Client: My target is a PemK/MazF family toxin of a type II toxin-antitoxin system, from a Euryarchaeota archaeon.

Target sequence: MPLRPGSLITIPFPFTDLTAVKRRPALILIVQGEDLVVCGVTSKVSRRRDAVPLDHRGMAEGRLPAQSEVRPLKLFTIHRALIHTRVGRVSDNTFRRVVALLISSLRRGQGSGRSN

Starting minibinder: SEEYFSEEDKELFSKAAEFDLDAFKEYYEKYKDKKNKKEAEEYIRLMFRNAIKFYSLFKSAGSDITLEDYLKIQFEDDEDDPLFSKIFKEVLNS

Modelled complex:
């Protein structure tokens, strides 16, 4: 399964129990050689305005263990060698919604003089 | 893939993504095999520094988001972990 924008992967996270490493799902946004810009994915569904729902209908390849949300603002850069597993790929429609939310959030404050 | 991002936006994210990934990889390789708290903390500090690069991207674009609020979004799933909580406080106090 190739690494592409829209690929769903897991990445390692350390935690207090040093005998194990947490695995967190992430969605690849941009591939730049060996470097990946990714955003977080969580099964802790909140229905927040900064989240994109992701269930089995939003997957083009692979399976989700649980209904999830993509969090476009939870951005990381990682080296591709750090990928733990390759879960699958989200649908084109889901990925477009993720990118749209990310870009609108980035641009929301641009040039704004808003006061309240 | 390339049709999802304009070239301008792609360049912007690529610039924000410039980071010491060799150091990040080295700390992870040491941590995964050695069960060493100090190296796990350094890995987590690198994660926070990476997140701050993206925070700076949002600020340069005119976002009103604060560092504290961005990091809360970034690490909301880790707020109960003592290693993350410790380093979160360090970062906010620096």
């Amino acid at each position: 399964m190739p690494l592409r924008p829209g690929s769903l992967i897991t990445i390692p996270f350390p935690f207090t129990d040093l005998t194990a490493v947490k695995r967190r799902p992430a969605l690849i946004l941009i591939v730049q050689g060996e470097d990946l810009v990714v955003c977080g994915v969580t099964s802790k569904v909140s229905r927040r305005r900064d989240a994109v729902p992701l269930d089995h209908r939003g997957m083009a390849e692979g399976r989700l263990p649980a209904q999830s949300e993509v969090r476009p603002l939870k951005l990381f850069t990682i080296h591709r060698a750090l990928i733990h597993t390759r879960v699958g790929r989200v649908s084109d429609n889901t990925f477009r919604r993720v990118v749209a939310l990310l870009i609108s959030s980035l641009r929301r404050g641009q040039g704004s003089g808003r006061s309240n | 893939s390339e049709e999802y991002f304009s070239e301008e936006d792609k360049e912007l994210f690529s610039k924000a993504a410039e980071f010491d990934l060799d150091a990040f990889k080295e700390y992870y390789e040491k941590y995964k095999d050695k069960k060493n708290k100090k190296e796990a903390e350094e890995y987590i500090r690198l994660m926070f520094r990476n997140a701050i690069k993206f925070y700076s991207l949002f600020k340069s674009a005119g976002s009103d988001i604060t560092l504290e609020d961005y990091l809360k979004i970034q690490f909301e799933d880790d707020e109960d972990d003592p290693l993350f909580s410790k380093i979160f406080k360090e970062v906010l106090n620096s």

How does the binder sit?

Consultant: It spreads its helices and loops over a broad surface. Binder Tyr4, Phe5 and Phe13 lie against a hydrophobic patch that includes target Ile30, Phe95 and Leu102. Helix 2 runs past target Thr77 and Ile78, helix 3 covers target Leu75, Phe76 and Leu106, and an acidic loop meets target Arg24, Arg71 and Lys74. All the structures are models, and each verdict on whether binding rises, falls or holds comes from computation rather than measurement. Every variant is compared with the incumbent, the best design so far.

Client: Binder Leu21, in helix 2, rests on target Asp35, Thr77 and Ile78. What does L21A do?

Consultant: The replacement is predicted to be helpful, and Ala21 is carried forward. It touches target Asp35, Ile78 and His79, while binder Phe24 picks up Thr77. The smaller side chain probably lets the helix settle against this partly polar surface.

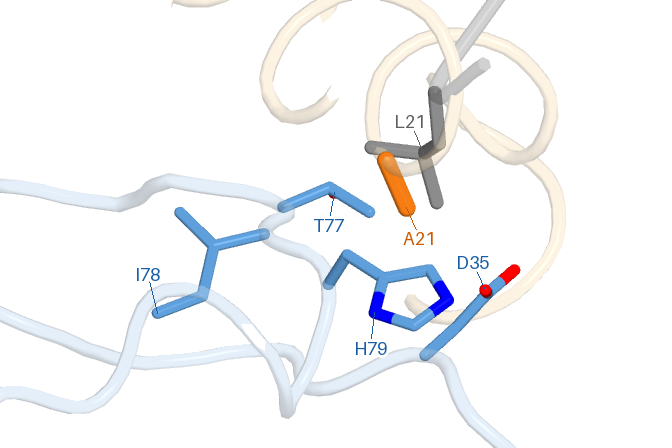
L21A beside target Asp35, Thr77, Ile78 and His79, with the old side chain gray, the new one orange and target residues blue. Here and below, any dashes link polar atoms that lie close in one sampled model; the description keeps to bonds found in a majority of the models.

Client: What about K25T, N50M and S63N together? Binder Lys25 lies on target His79, Ala81 and Leu82, Asn50 hydrogen-bonds to the target Thr77 backbone, and Ser63 has no steady partner.

Consultant: Computed binding goes down. Thr25 only grazes the target, Met50 trades the hydrogen bond for packing on target Phe76 and Thr77, and Asn63 bonds to the target Ser105 backbone. The losses may outweigh the gains, but no single replacement can be blamed.

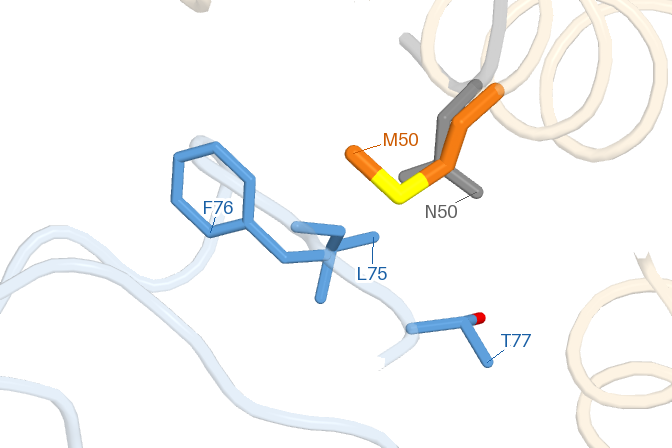
N50M with target Leu75, Phe76 and Thr77.

Client: Binder Asp81, in the acidic loop, touches target Phe15 and hydrogen-bonds to both backbone and side chain of Thr16. How does D81E fare?

Consultant: It is predicted to be harmless, with no clear gain, so Asp81 stays. Glutamate loses Phe15 and the backbone bond but still hydrogen-bonds to target Thr16, which may be enough.

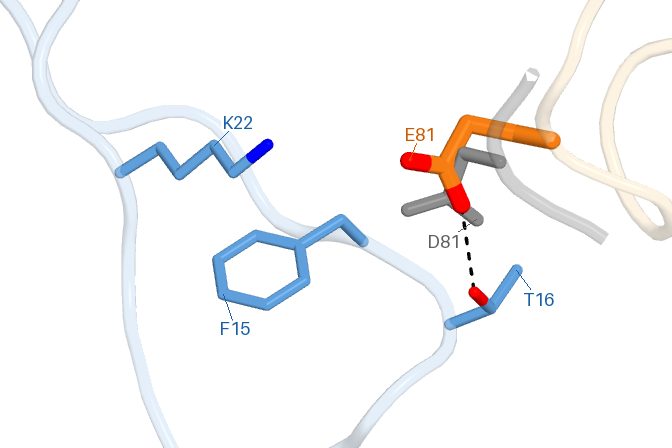
D81E with target Phe15, Thr16 and Lys22.

Client: And L57F? Binder Leu57, in helix 3, just brushes target Leu106.

Consultant: Predicted binding is much weaker. Phe57 does pack against target Leu106, so the contacts don't explain the drop. A rigid ring may be hard to accommodate among the neighboring side chains.

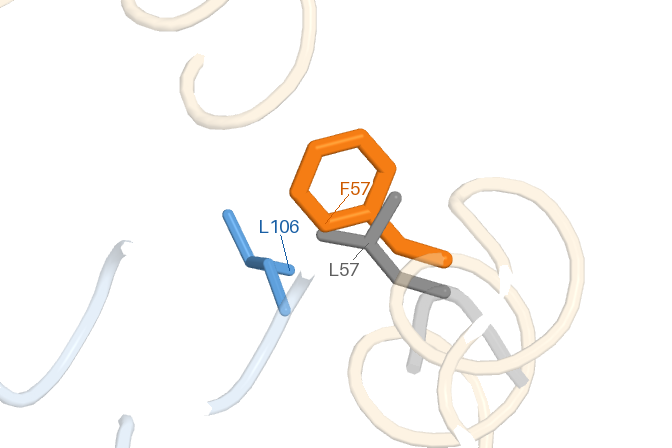
L57F beside target Leu106.

Client: Binder Ala21 touches target Asp35, Ile78 and His79. What happens with A21V?

Consultant: This variant is a poorer predicted binder. Valine keeps those partners and adds target Thr77, but binder Lys10 loses target Ile30 and binder Phe13 loses target Leu75. As with leucine, extra bulk may shift how the binder sits, and valine also suits helices less well than alanine.

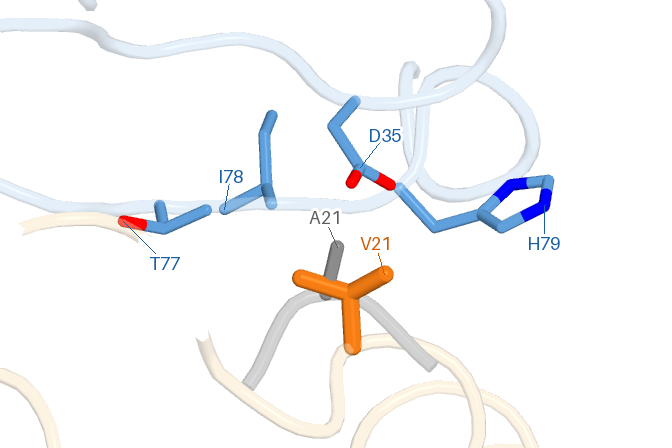
A21V with target Asp35, Thr77, Ile78 and His79.

Client: What of I44L, where the helix 3 isoleucine packs against target Pro14?

Consultant: It is predicted to destabilize the complex. Leu44 has no steady target contact. The two residues are equal in size, but branching nearer the backbone apparently places isoleucine better against the proline ring.

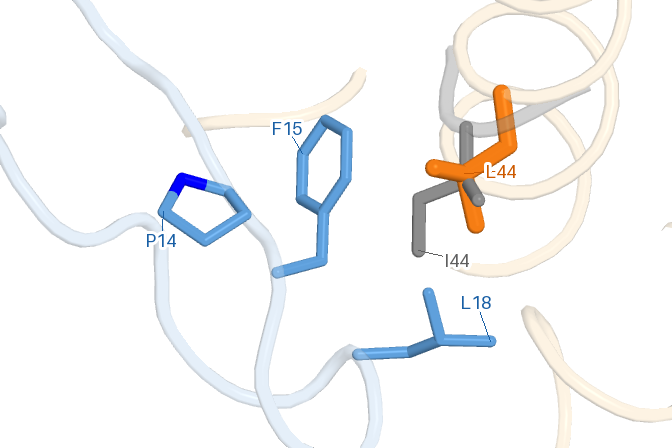
I44L with target Pro14, Phe15 and Leu18.

Client: Take E2N, A61Q and Q74V. Binder Glu2 has no steady contact, Ala61 touches target Leu106, and Gln74 lies on target Lys74 and hydrogen-bonds to the Leu75 backbone.

Consultant: Computed binding goes up, and all three join Ala21 in the incumbent. Asn2 packs on target Pro5 and bonds to the Leu29 backbone, while Gln61 stays on target Leu106. Val74 gives up the hydrogen bond but packs against target Lys74 and Phe76. An anchored N-terminus and added nonpolar contact could both help, though the credit cannot be divided.

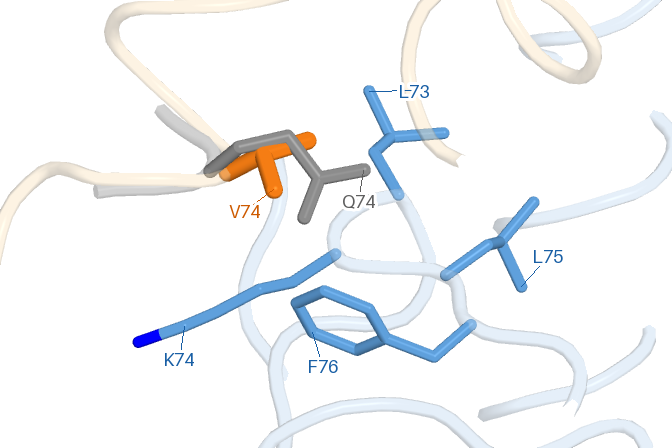
Q74V with target Leu73, Lys74, Leu75 and Phe76.

Client: How about A21Q, Y43R and F54L? Binder Ala21 sits on target Asp35, Ile78 and His79, Tyr43 on target Pro14, and Phe54 on target Val37, Leu75, Phe76 and Thr77.

Consultant: The combination is predicted to be very harmful. Gln21 keeps only target Asp35, Arg43 finds no steady partner, and Leu54 merely skims target Leu75. Each thins the packing, so any of them could contribute.

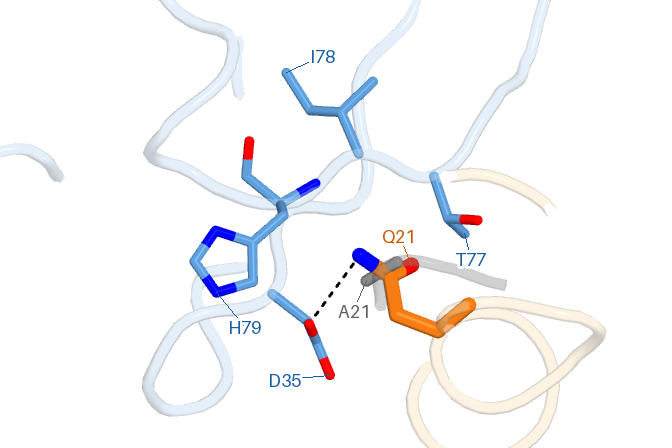
A21Q with target Asp35, Thr77, Ile78 and His79.

Client: And A21L, Y43F and Y70E? Binder Ala21 and Tyr43 sit as before, while Tyr70, in helix 4, packs on target Leu73 and hydrogen-bonds to its backbone.

Consultant: Predicted binding is far weaker. Leu21 touches only target Asp35, Phe43 moves from target Pro14 to Phe15, and Glu70 hardly reaches target Leu73. Leucine at 21 has already compared unfavorably with alanine, but the other replacements may add to the loss.

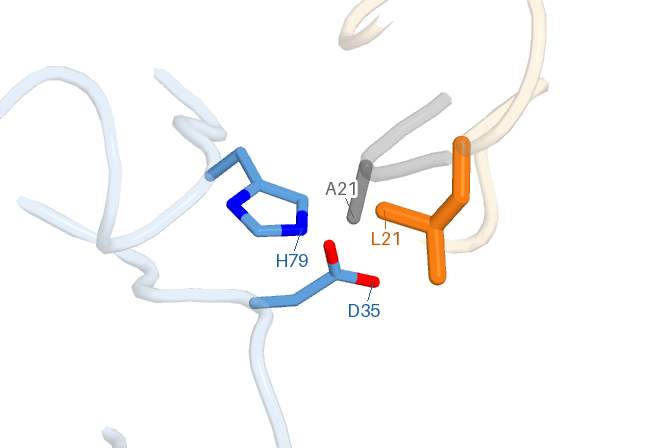
A21L near target Asp35 and His79, with the old binder laid onto the new pose.

Client: Binder Asp81 still touches target Phe15 and bonds to Thr16. What does D81Q do?

Consultant: Computed binding is about the same, so the incumbent stands. Gln81 loses target Phe15 but bonds to the backbone and side chain of Thr16. Taken with the glutamate variant, this suggests that hydrogen bonding matters more here than charge.

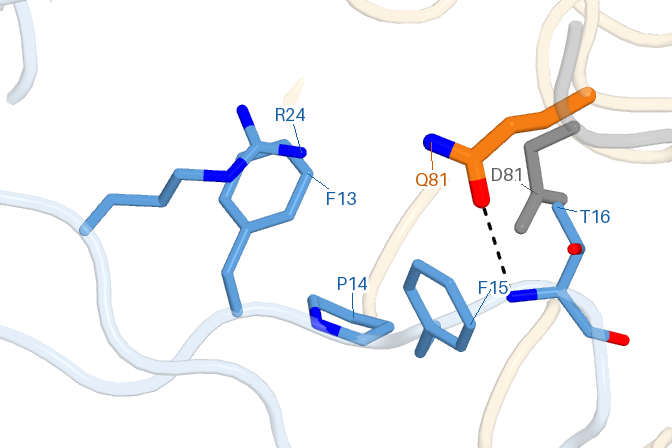
D81Q with target Phe13, Pro14, Phe15, Thr16 and Arg24.

Client: Next door, binder Pro82 packs against target Thr16. What about P82A?

Consultant: That is predicted to be harmless, and proline is retained. Ala82 scarcely touches target Thr16, so this contact probably contributes little.

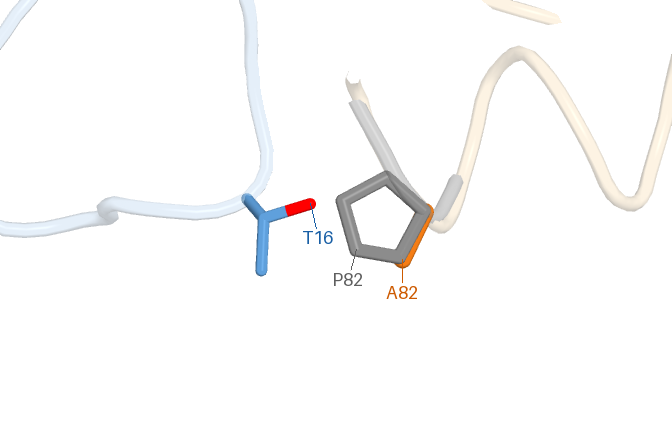
P82A beside target Thr16.

Client: In the incumbent, binder Leu57 packs against target Leu106. How does L57M compare?

Consultant: Predicted binding is essentially unchanged, and leucine stays. Met57 lightly touches target Leu75 and Leu106. A flexible chain can presumably adapt where the phenylalanine ring cannot.

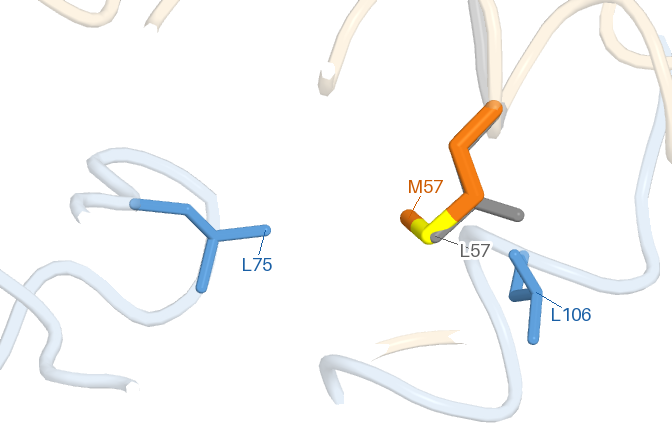
L57M with target Leu75 and Leu106.

Client: Consider K10W, S63H and F84A. Binder Lys10 lies on target Ile30, Ser63 shares a backbone hydrogen bond with target Leu106, and Phe84 packs on target Phe13.

Consultant: Together they are predicted to destabilize the complex greatly. Trp10 stays on target Ile30, His63 bonds to the target Ser105 backbone instead, and Ala84 loses its contact. Binder Asn2 also lets go of the target. The missing aromatic ring and a disturbed N-terminus are both plausible causes.

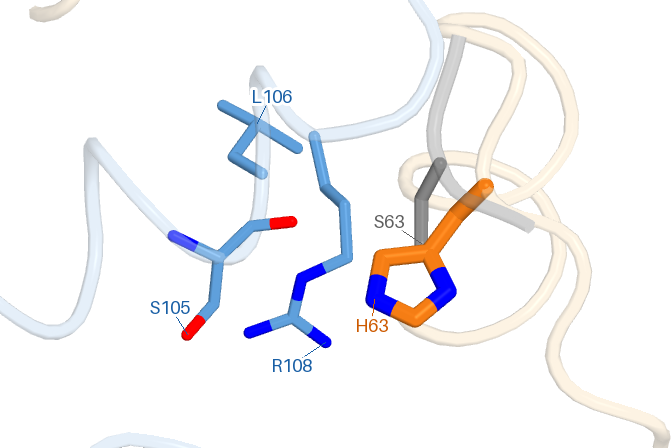
S63H with target Ser105, Leu106 and Arg108.

Client: What of Y4F, F5M and K35E? Binder Tyr4 touches target Pro5, Phe95 and Arg96 and hydrogen-bonds to Asp92. Binder Phe5 covers target Leu29, Ile30, Val99, Leu102 and Ile103, and Lys35 grazes target Leu18.

Consultant: This is a poorer predicted binder. Phe4 keeps much of the packing but lacks the hydroxyl for target Asp92, Met5 retains only target Val99, and Glu35 remains marginal. Poorer coverage of the hydrophobic patch is a likely reason, though no replacement is isolated.

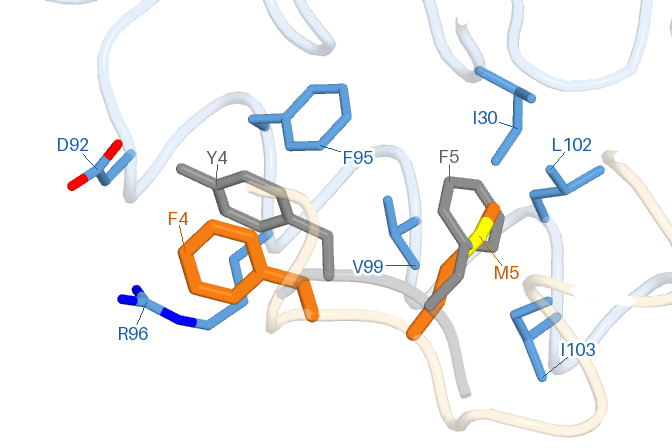
Y4F and F5M with target Ile30, Asp92, Phe95, Arg96, Val99, Leu102 and Ile103.

Client: Binder Glu76, in the acidic loop, forms salt bridges with target Arg48 and Arg71. And E76Y?

Consultant: Computed binding holds roughly level, so glutamate remains. Tyr76 packs against target Ser46 and Arg71, and binder Asp78 gains a salt bridge to target Lys74. These may offset the lost pairs.

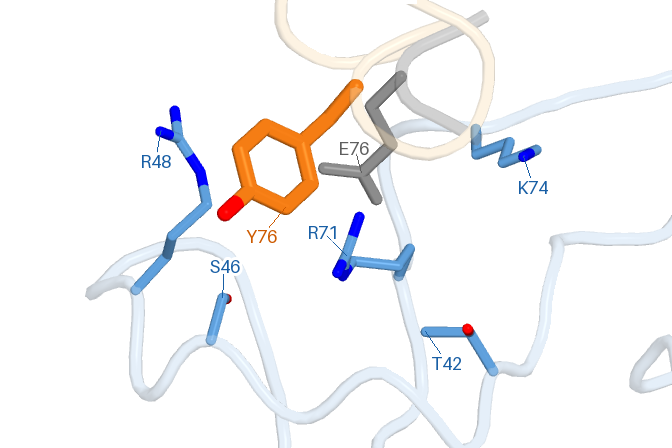
E76Y with target Thr42, Ser46, Arg48, Arg71 and Lys74.

Client: Binder Tyr28, in helix 2, rests on target Pro12. What happens with Y28R?

Consultant: The replacement is predicted to be harmful. Arg28 lies on target Ala81 and Leu82 instead, and binder Ile44 loses target Pro14. An aromatic ring probably suits this proline-rich stretch better than a long, charged chain.

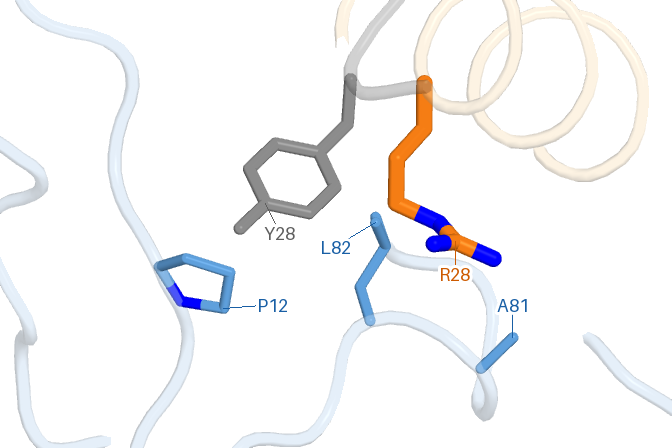
Y28R with target Pro12, Ala81 and Leu82.

Client: How does K25A fare? Binder Lys25 stretches across target His79, Ala81 and Leu82.

Consultant: Predicted binding is weaker. Ala25 reaches only target His79. Lysine's long hydrocarbon stem seems to supply useful packing, which also fits the earlier variant containing threonine here.

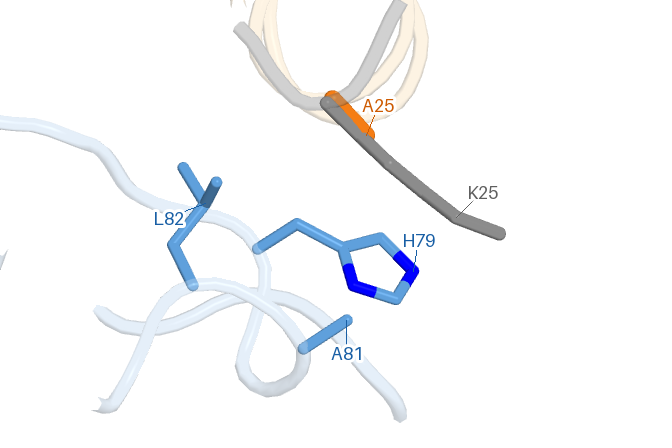
K25A with target His79, Ala81 and Leu82.

Client: And K10Q, D64S and Y70E? Binder Lys10 touches target Ile30, Asp64 touches target Gly109 and shares a backbone hydrogen bond with Arg108, and Tyr70 packs on and bonds to target Leu73.

Consultant: Computed binding goes down. Gln10 keeps target Ile30, but Ser64 only brushes target Arg108, and Glu70 has just a light touch on target Leu73 and Leu75. Both variants containing Y70E lose ground, which casts suspicion on it without isolating it.

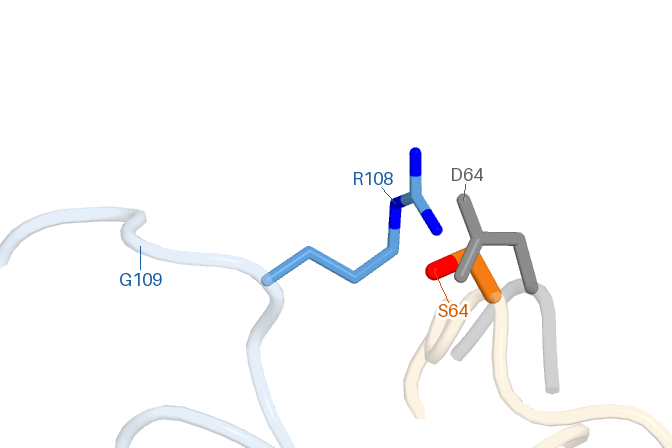
D64S with target Arg108 and Gly109.

Client: Which design is best overall?

Consultant: The one carrying E2N, L21A, A61Q and Q74V. It is a far better predicted binder than the start, and its interface is modelled with confidence.

Final sequence: SNEYFSEEDKELFSKAAEFDADAFKEYYEKYKDKKNKKEAEEYIRLMFRNAIKFYSLFKSQGSDITLEDYLKIVFEDDEDDPLFSKIFKEVLNS

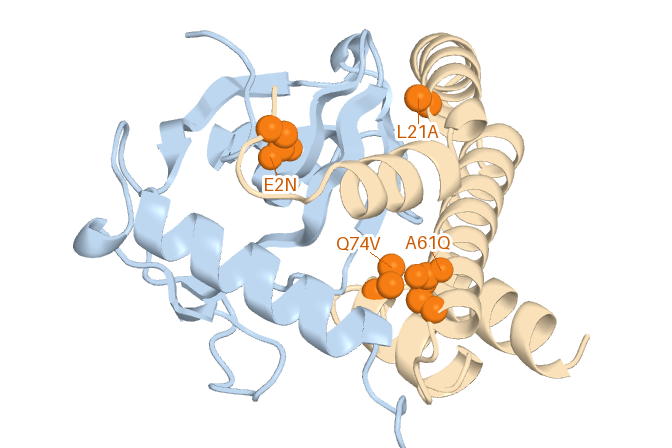
The final complex, with the target pale blue, the binder pale orange and side chains that differ from the start as orange spheres.

Client: So what does this target want from a binder?

Consultant: The predictions favor broad hydrophobic coverage with well-fitted side chains. Binder Tyr4, Phe5 and Phe13 cover the patch around target Ile30, Phe95 and Leu102, while Phe54, Phe58 and Tyr70 cover the region around target Leu73, Leu75 and Phe76. Evidence for these aromatics comes only from contacts or combined replacements. Asn2, Gln61 and Val74 are likewise favored as a set.

Single replacements give firmer guidance. The predictions favor a small alanine at binder position 21, a long side chain such as lysine at 25, tyrosine at 28 against target Pro12, isoleucine at 44 against target Pro14, and leucine or methionine at 57. There is some latitude at 76 and 82, and at 81, where each tolerated residue still hydrogen-bonds to target Thr16. They advise against bulk at 21, shortening at 25, arginine at 28, leucine at 44 and, especially, phenylalanine at 57.